Replacing residues in a nanobody against a Spirochaetota cytoplasmic protein

The target is a cytoplasmic protein from Spirochaetota, possibly a single domain of it, with this sequence: MDIELLKKIAAYRMPFGKYSGRLLLQIPDEYFIWFSHKGYPEGELGEIMQIVYQLKVDGLTYLFDTLR

The starting nanobody, numbered sequentially along its chain like the target, is: QVQLVESGGGVVQPGRSLRLSCAASGSISSVFAMGWYRQAPGKQRELVASISISGDRTNYADSVKGRFTISRDNSKNTMYLQMNSLKPEDTAVYYCYAYVIIRTSSGRLILTGYWGQGTQVTVSS

In silico complex, binder last:
């Protein structure tokens, strides 16, 4: 298990927009849905947003409760 | 690569129990969670239960809470699903799934995973 990658995801914050400064794990699902239609940001931000959203859909965000 | 082999499916009467097993092998150090999915004929695949690789965190679909229990034996790299009080609506192919996060050759981070072959569970009188 790559624990450092999981810790990075758990601590990742939105750098702009309505939820600037908010942990991605704490952003409402609707914001991720909007990006899924418009296109996620390029680069690592967009990659992690897609991971976070899929984990939200699969009910797995509880795995990060002990990594934050 | 991670290989997953399910077992324990079968045909049972309503109200009976089955225990599914999923043996994991290969490069399992990258797996951070595992789960059971099921797919009934004509329906989309749905999450049934998930478990952290340590075994200390679990999640269940509402339709199975109180009847199904997911567990892991870390010494055997095996995940289990104990299915009690089975109902006809539990009839499906059950799939084991292992969750990984990888960096592709281009450097991109993705959530992906590995599927087992599936095992049939049929609940019928």
């Amino acid at each position: 298990m790559d624990i450092e990658l999981l810790k990075k995801i758990a601590a990742y914050r939105m750098p702009f927009g309505k939820y600037s400064g908010r942990l991605l794990l704490q952003i409402p699902d609707e914001y991720f849905i909007w990006f899924s239609h418009k296109g996620y940001p390029e680069g690592e931000l967009g990659e992690i947003m897609q991971i976070v959203y899929q984990l939200k859909v699969d009910g797995l965000t509880y795995l990060f409760d002990t990594l934050r | 690569q991670v290989q997953l082999v399910e077992s324990g499916g079968g045909v049972v009467q309503p109200g009976r129990s089955l225990r599914l097993s999923c043996a994991a092998s290969g490069s399992i150090s990258s797996v951070f969670a595992m789960g059971w999915y099921r797919q009934a004929p004509g329906k989309q695949r749905e999450l049934v239960a998930s478990i952290s690789i340590s075994g200390d965190r679990t999640n269940y679909a509402d339709s199975v809470k109180g009847r199904f229990t997911i567990s892991r034996d870390n010494s055997k790299n095996t995940m289990y699903l104990q299915m009690n009080s089975l109902k006809p609506e539990d009839t499906a192919v059950y799939y084991c799934y292992a969750y990984v996060i990888i960096r592709t050759s281009s450097g991109r981070l993705i959530l992906t995973g590995y599927w087992g072959q599936g095992t049939q569970v049929t609940v019928s009188s």

All structures and binding effects described here are computed predictions, not measurements.

The first design replaces S with I at position 50, in the binder's CDR2, where the serine hydrogen-bonds to target Y62. The computed result is roughly unaltered binding, so the starting design remains the running best. Isoleucine only grazes target L60, Y62 and L63, while binder I101 picks up target I9. A little nonpolar contact may make up for the lost hydrogen bond.

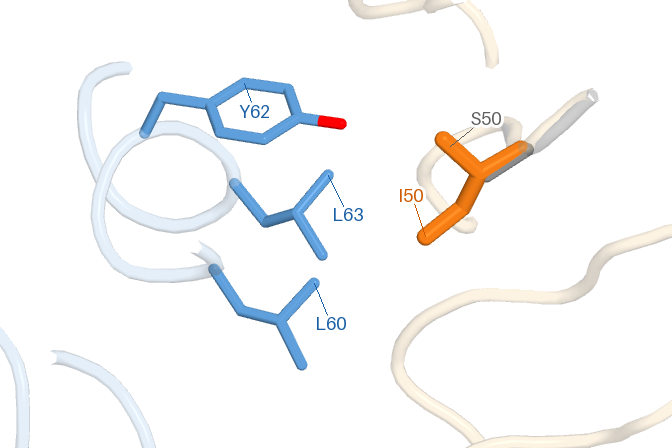
S to I at position 50 near target L60, Y62 and L63, with the old binder laid onto the new pose, the old side chain gray, the new one orange and target residues blue. The close-ups each come from a single predicted structure, whose polar contacts are dashed; some don't hold up in repeat predictions, and the text doesn't count them.

Next comes Y to L at position 99 in CDR3, whose tyrosine rests against target D58 and L60. Introduced into this binder, the replacement is a large predicted setback. No reliable bound arrangement emerges, so there are no new contacts to inspect. Leucine is shorter and has no hydroxyl, and it probably cannot serve both an acidic and a nonpolar neighbor as tyrosine does.

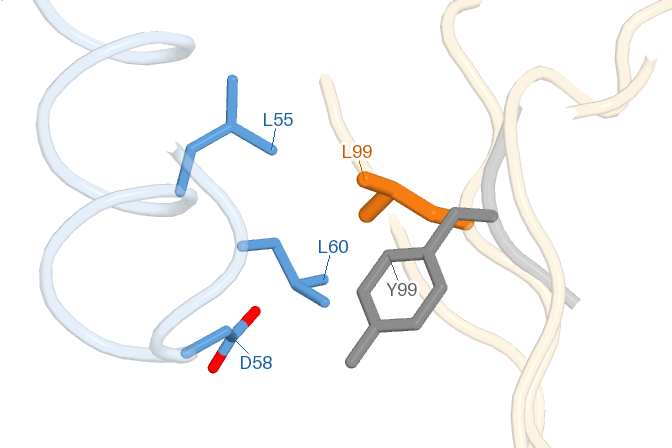
Y to L at position 99, with target L55, D58 and L60.

Further along CDR3, the replacement is I to P at position 110, where the isoleucine just brushes target I51. In the prediction, this design falls far short of the running best, and its placement on the target is uncertain. So faint a contact hardly explains the loss. Proline restricts the backbone and removes an amide hydrogen, which may disturb the neighboring binder residues L109 and L111.

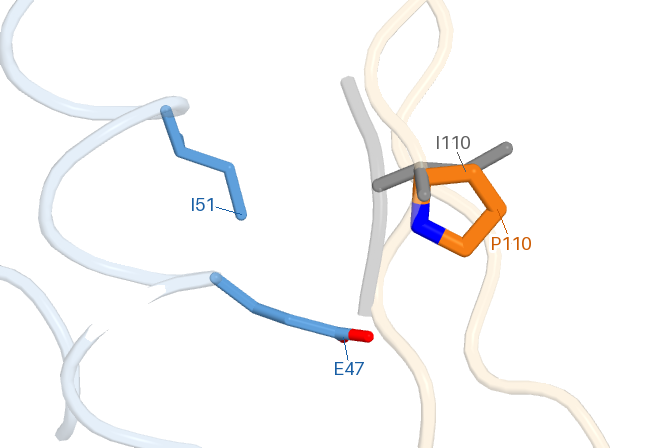
I to P at position 110, with target E47 and I51.

Another CDR3 design changes G to Y at position 107, a glycine in marginal contact with target E47. The replacement seems, by computation, to diminish affinity, and it yields no trustworthy complex. Glycine allows backbone angles that other residues resist, so the loop may need it to turn here.

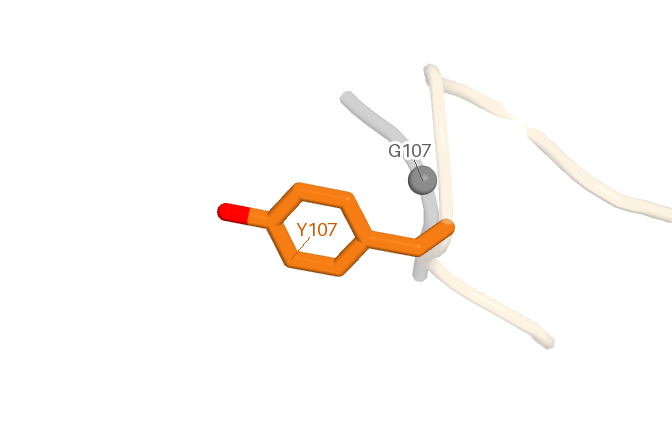
G to Y at position 107, with no target residue close enough to be drawn.

At position 109 in CDR3, the replacement is L to I. The leucine lies against target L5 and I48, and its backbone hydrogen-bonds to target E47. This change leaves the nanobody a stronger predicted binder, and the design becomes the running best. Isoleucine keeps L5 and the backbone bond but trades I48 for target E44 and I51. Elsewhere, binder I101 gains target I9 and binder F32 loses target L55. The two side chains are equal in size, so branching nearer the backbone probably gives a better fit between the target's helices.

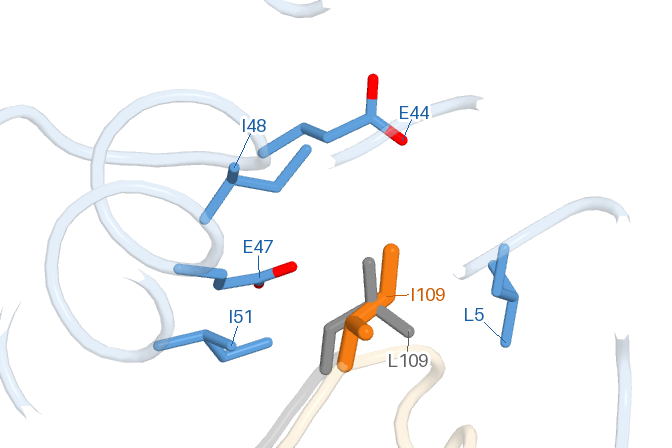
L to I at position 109, with target L5, E44, E47, I48 and I51.

Building on I109, the next design has S to F at position 29 in CDR1, where the serine lightly touches target M1. With phenylalanine in place, predicted binding is much weaker than for the running best, and the model cannot place the binder with confidence. A large ring may lack room beside the target's N-terminus, or it may reshape CDR1.

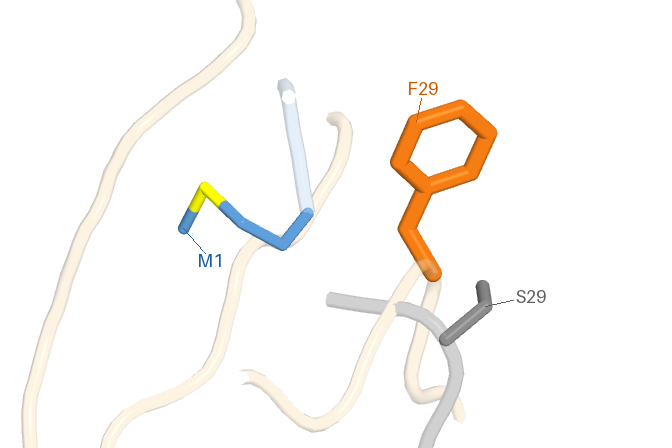
S to F at position 29 near target M1, with the variant laid onto the earlier design's pose.

Y to L at position 99 now returns in the I109 background, where the tyrosine sits against target L60. The computed result is weaker binding. Leucine only skims target L55 and L60. Other binder residues gain contacts, with Y37 and Y97 hydrogen-bonding to target D58 and I53 reaching target M1, but these do not compensate. Both attempts suggest that this site needs the reach of the aromatic ring.

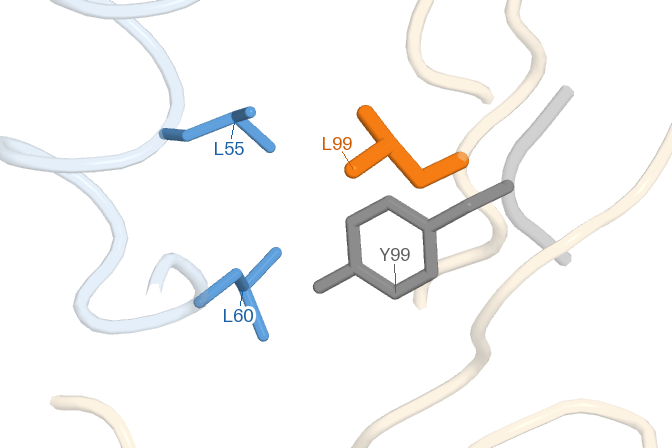
Y to L at position 99, with target L55 and L60.

In CDR1, the next replacement is A to V at position 33, whose alanine contacts target L63. Introduced into this binder, it is a predicted improvement, and V33 joins I109 in the running best. Valine touches target L60 as well as L63. Binder F32 and Y99 also settle against target L55, and binder Y37 hydrogen-bonds to target D58. The two added methyl groups likely fill spare room beside the target's leucines, burying more nonpolar surface.

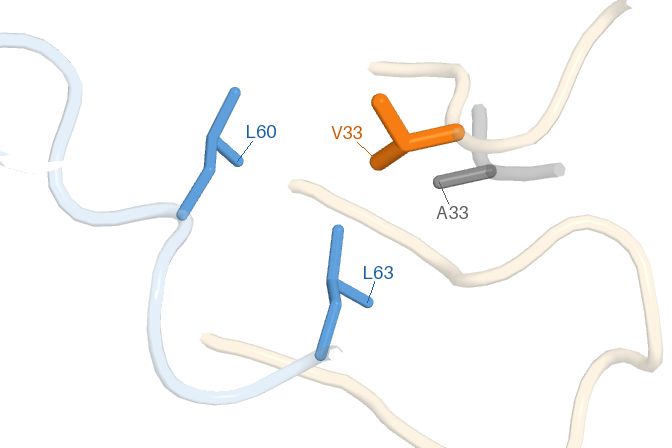
A to V at position 33, with target L60 and L63.

The following design changes I to M at position 109. In the running best, this isoleucine touches target L5, K8, E44, I48 and I51, with its backbone bonded to target E47. Set against that design, the variant is predicted to underperform badly. Methionine retains the backbone bond but loses K8 and I51, and the salt bridge from binder R103 to target E44 disappears. Being nonpolar is apparently not enough, as a flexible, unbranched chain seems to fill this site poorly.

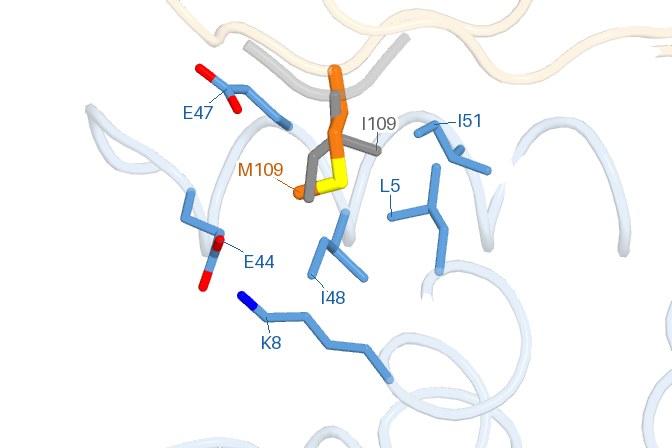
I to M at position 109, with target L5, K8, E44, E47, I48 and I51.

The same isoleucine, with the same contacts, is next changed from I to R at position 109. In the model, this seems to diminish affinity sharply, and no dependable binding geometry is found. Although target E44 and E47 are near, arginine would probably push its charge among target L5, I48 and I51 and close to the positive K8. Of the side chains tried here, the compact, branched ones fit best.

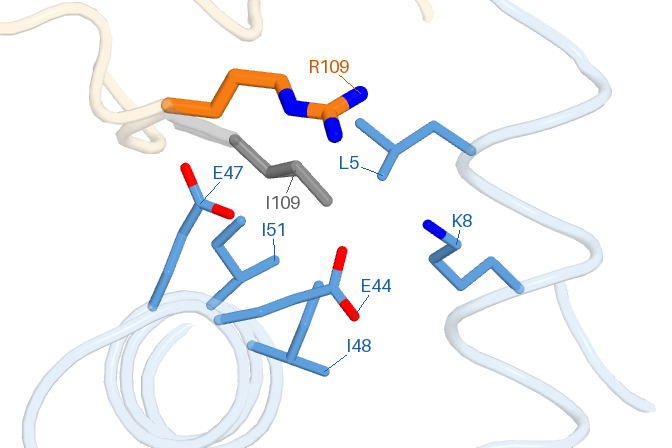
I to R at position 109, with target L5, K8, E44, E47, I48 and I51.

One residue earlier, the replacement is R to Y at position 108. The arginine lies along target E47 and forms a salt bridge with it. The change leaves the nanobody a far weaker predicted binder, without a credible docked structure. Tyrosine cannot supply a positive charge, so losing the pairing with E47 is a plausible cause.

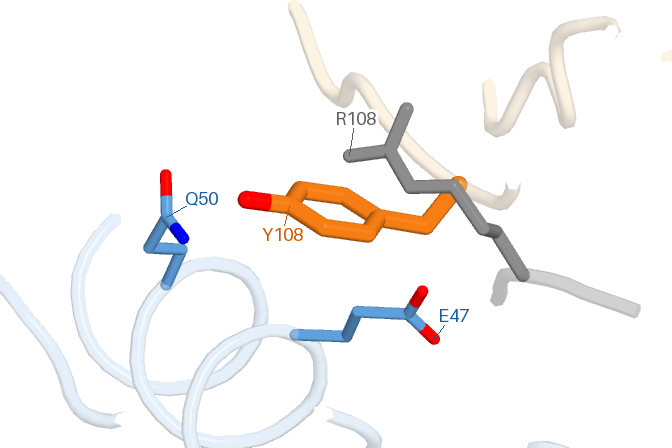
R to Y at position 108, with target E47 and Q50.

Also in CDR3 is L to N at position 111, where the leucine covers target I51, Q54 and L55. With asparagine in place, computed binding is much weaker than for the running best. Only the I51 contact survives at this position. Binder F32 also loses target L55, and binder Y99 loses its packing and hydrogen bond with target D58. A polar amide is likely a poor cover for this largely nonpolar helix face, and the loosening appears to spread.

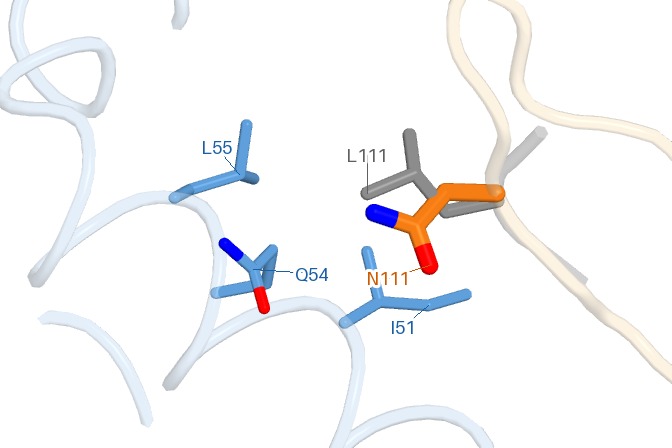
L to N at position 111, with target I51, Q54 and L55.

S to F at position 29 is tried again, now with V33 present and the serine making a backbone-to-backbone hydrogen bond with target M1. The calculation gives much weaker binding, with the complex again poorly defined. Phenylalanine has the same backbone groups, so its bulk presumably prevents the close approach that this bond requires.

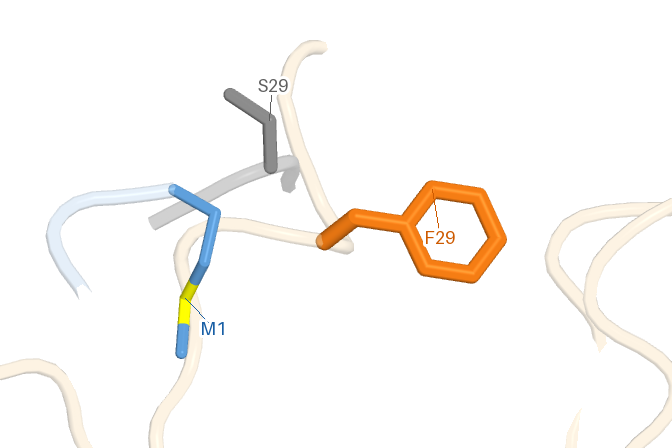
S to F at position 29, with target M1.

In CDR2, the next design has R to I at position 57. The arginine leans on target Y62 and forms a salt bridge with target D65. Introduced into this binder, the replacement is a predicted setback. Isoleucine touches target Y62 and T66, but the salt bridge is gone. So are the hydrogen bonds from binder Y37 to target D58 and from binder N59 to target G59, along with the contact of binder Y99 with target L55. These wider losses suggest that its shape shifts how the binder sits, so charge need not be the explanation.

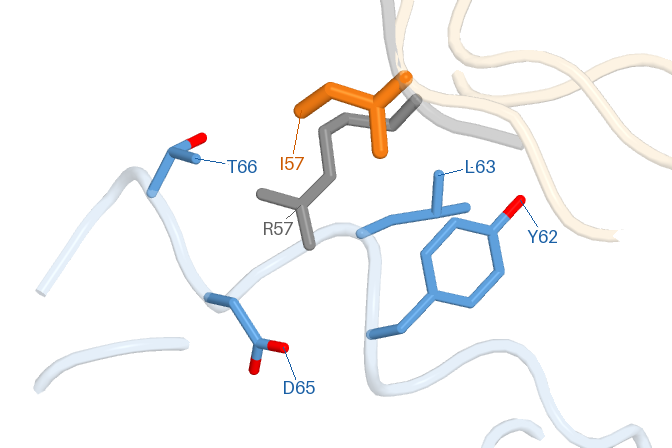
R to I at position 57, with target Y62, L63, D65 and T66.

Then comes S to D at position 50, where the serine now hydrogen-bonds to target Y62 through both backbone and side chain. This design is predicted to trail the running best by a wide margin. Aspartate keeps one bond to Y62, but the backbone bond is lost, binder N59 releases target G59, and binder Y99 leaves target L55. Since isoleucine was tolerated earlier, the likely problem is a negative charge partly buried near target L60.

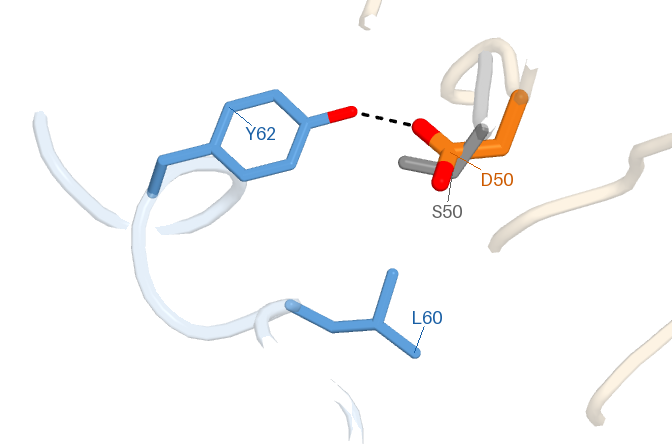
S to D at position 50, with target L60 and Y62.

Back in CDR3, the replacement is I to F at position 101, whose isoleucine nestles against target L5 and I9. It seems to diminish predicted affinity greatly. The ring adds target L6 and I51, and binder R57 gains a hydrogen bond to target T66. However, binder R103 and I109 both lose target E44, and binder Y99 loses target L55. The larger side chain probably wedges its neighbors away, showing that extra contacts at one position can cost the interface as a whole.

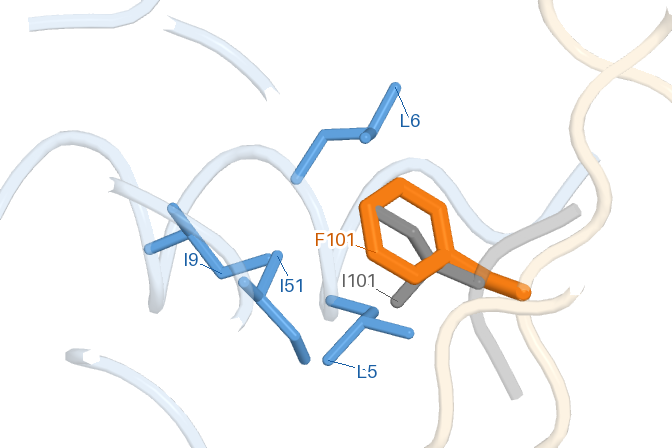
I to F at position 101, with target L5, L6, I9 and I51.

In CDR2, the next design changes N to E at position 59. The asparagine hydrogen-bonds to the backbone of target G59 and rests on target Y62. The replacement leaves the nanobody a much weaker binder in the prediction. Glutamate still touches Y62, but the bond to G59 is absent. Asparagine can donate a hydrogen bond to a backbone carbonyl and charged glutamate cannot, which may explain the difference.

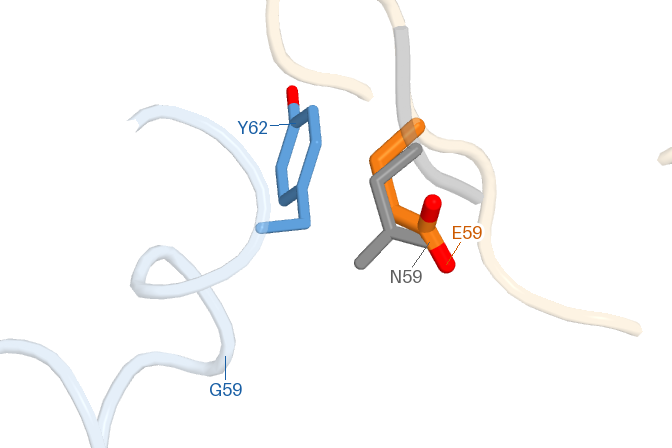
N to E at position 59, with target G59 and Y62.

At position 102 in CDR3, the replacement is I to T, at a residue that only grazes target L5. With threonine in place, predicted binding is stronger than for the running best, and T102 is carried forward with V33 and I109. Threonine touches L5 just as faintly, while binder R57 gains a hydrogen bond to target T66 and binder Y99 loses target L55. These contacts do not clearly explain the gain. A small polar residue may simply suit a position that buries little against the target.

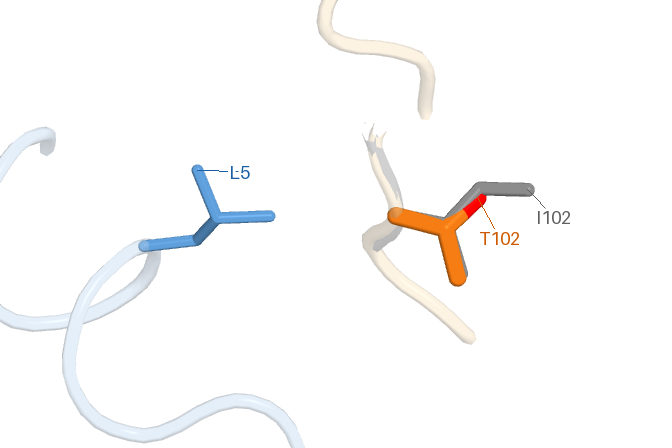
I to T at position 102, with target L5.

The next replacement is R to L at position 57, where the arginine now lies on target Y62 and hydrogen-bonds to target T66. Computed binding is about unaltered, and the running best keeps its arginine. Leucine contacts target Y62 and L63, perhaps offsetting the lost hydrogen bond. A positive charge thus appears dispensable here. Isoleucine's poorer showing may reflect its different branching, although it was tried in a different background.

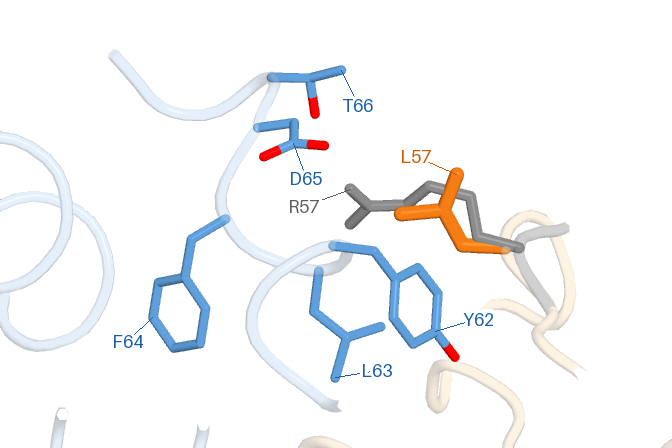
R to L at position 57, with target Y62, L63, F64, D65 and T66.

The best design overall carries A to V at position 33, I to T at position 102 and L to I at position 109. It is predicted to bind far better than the starting nanobody, with a confidently modelled interface, and its sequence is: QVQLVESGGGVVQPGRSLRLSCAASGSISSVFVMGWYRQAPGKQRELVASISISGDRTNYADSVKGRFTISRDNSKNTMYLQMNSLKPEDTAVYYCYAYVITRTSSGRIILTGYWGQGTQVTVSS

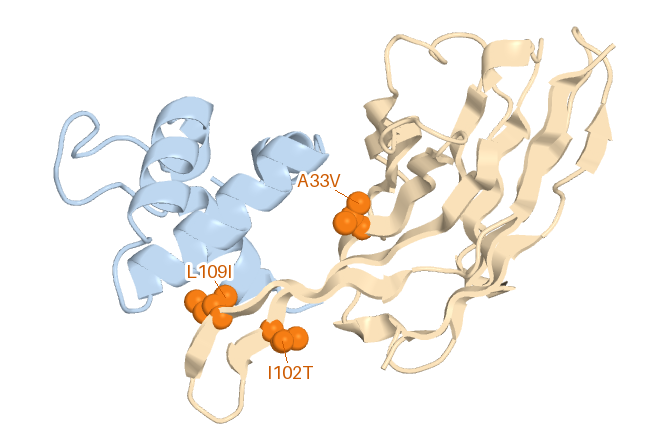
The whole final complex, with the target pale blue, the binder pale orange and the side chains that differ from the start as orange spheres.

For this target, the predictions favor nonpolar side chains closely matched in size and shape to its helical surface. Binder I101 covers target L5, L6 and I9, I109 fits among target L5, I48 and I51, and L111 lies on target I51 and Q54. Binder V33 meets target L60 and L63, beside F32, which spans target M1, L6, L55, L63 and F64 but was never varied.

Around this core, the predictions favor specific polar partners: binder Y99 for target D58 and L60, N59 for the backbone of target G59, and R108 for target E47. The modelled salt bridges from binder R103 to target E44 and from binder R45 to target D58 were not tested directly. Position 50 accepts serine or isoleucine, position 57 accepts arginine or leucine, and position 102 prefers threonine to isoleucine.

The predictions argue against bulky rings at binder positions 29, 101 and 107, long side chains at 109, a polar amide at 111, proline at 110, and negative charge at 50 or 59. They also disfavor leucine at 99, tyrosine at 108 and isoleucine at 57. What they reward are modest changes that refine the fit while preserving most neighboring contacts.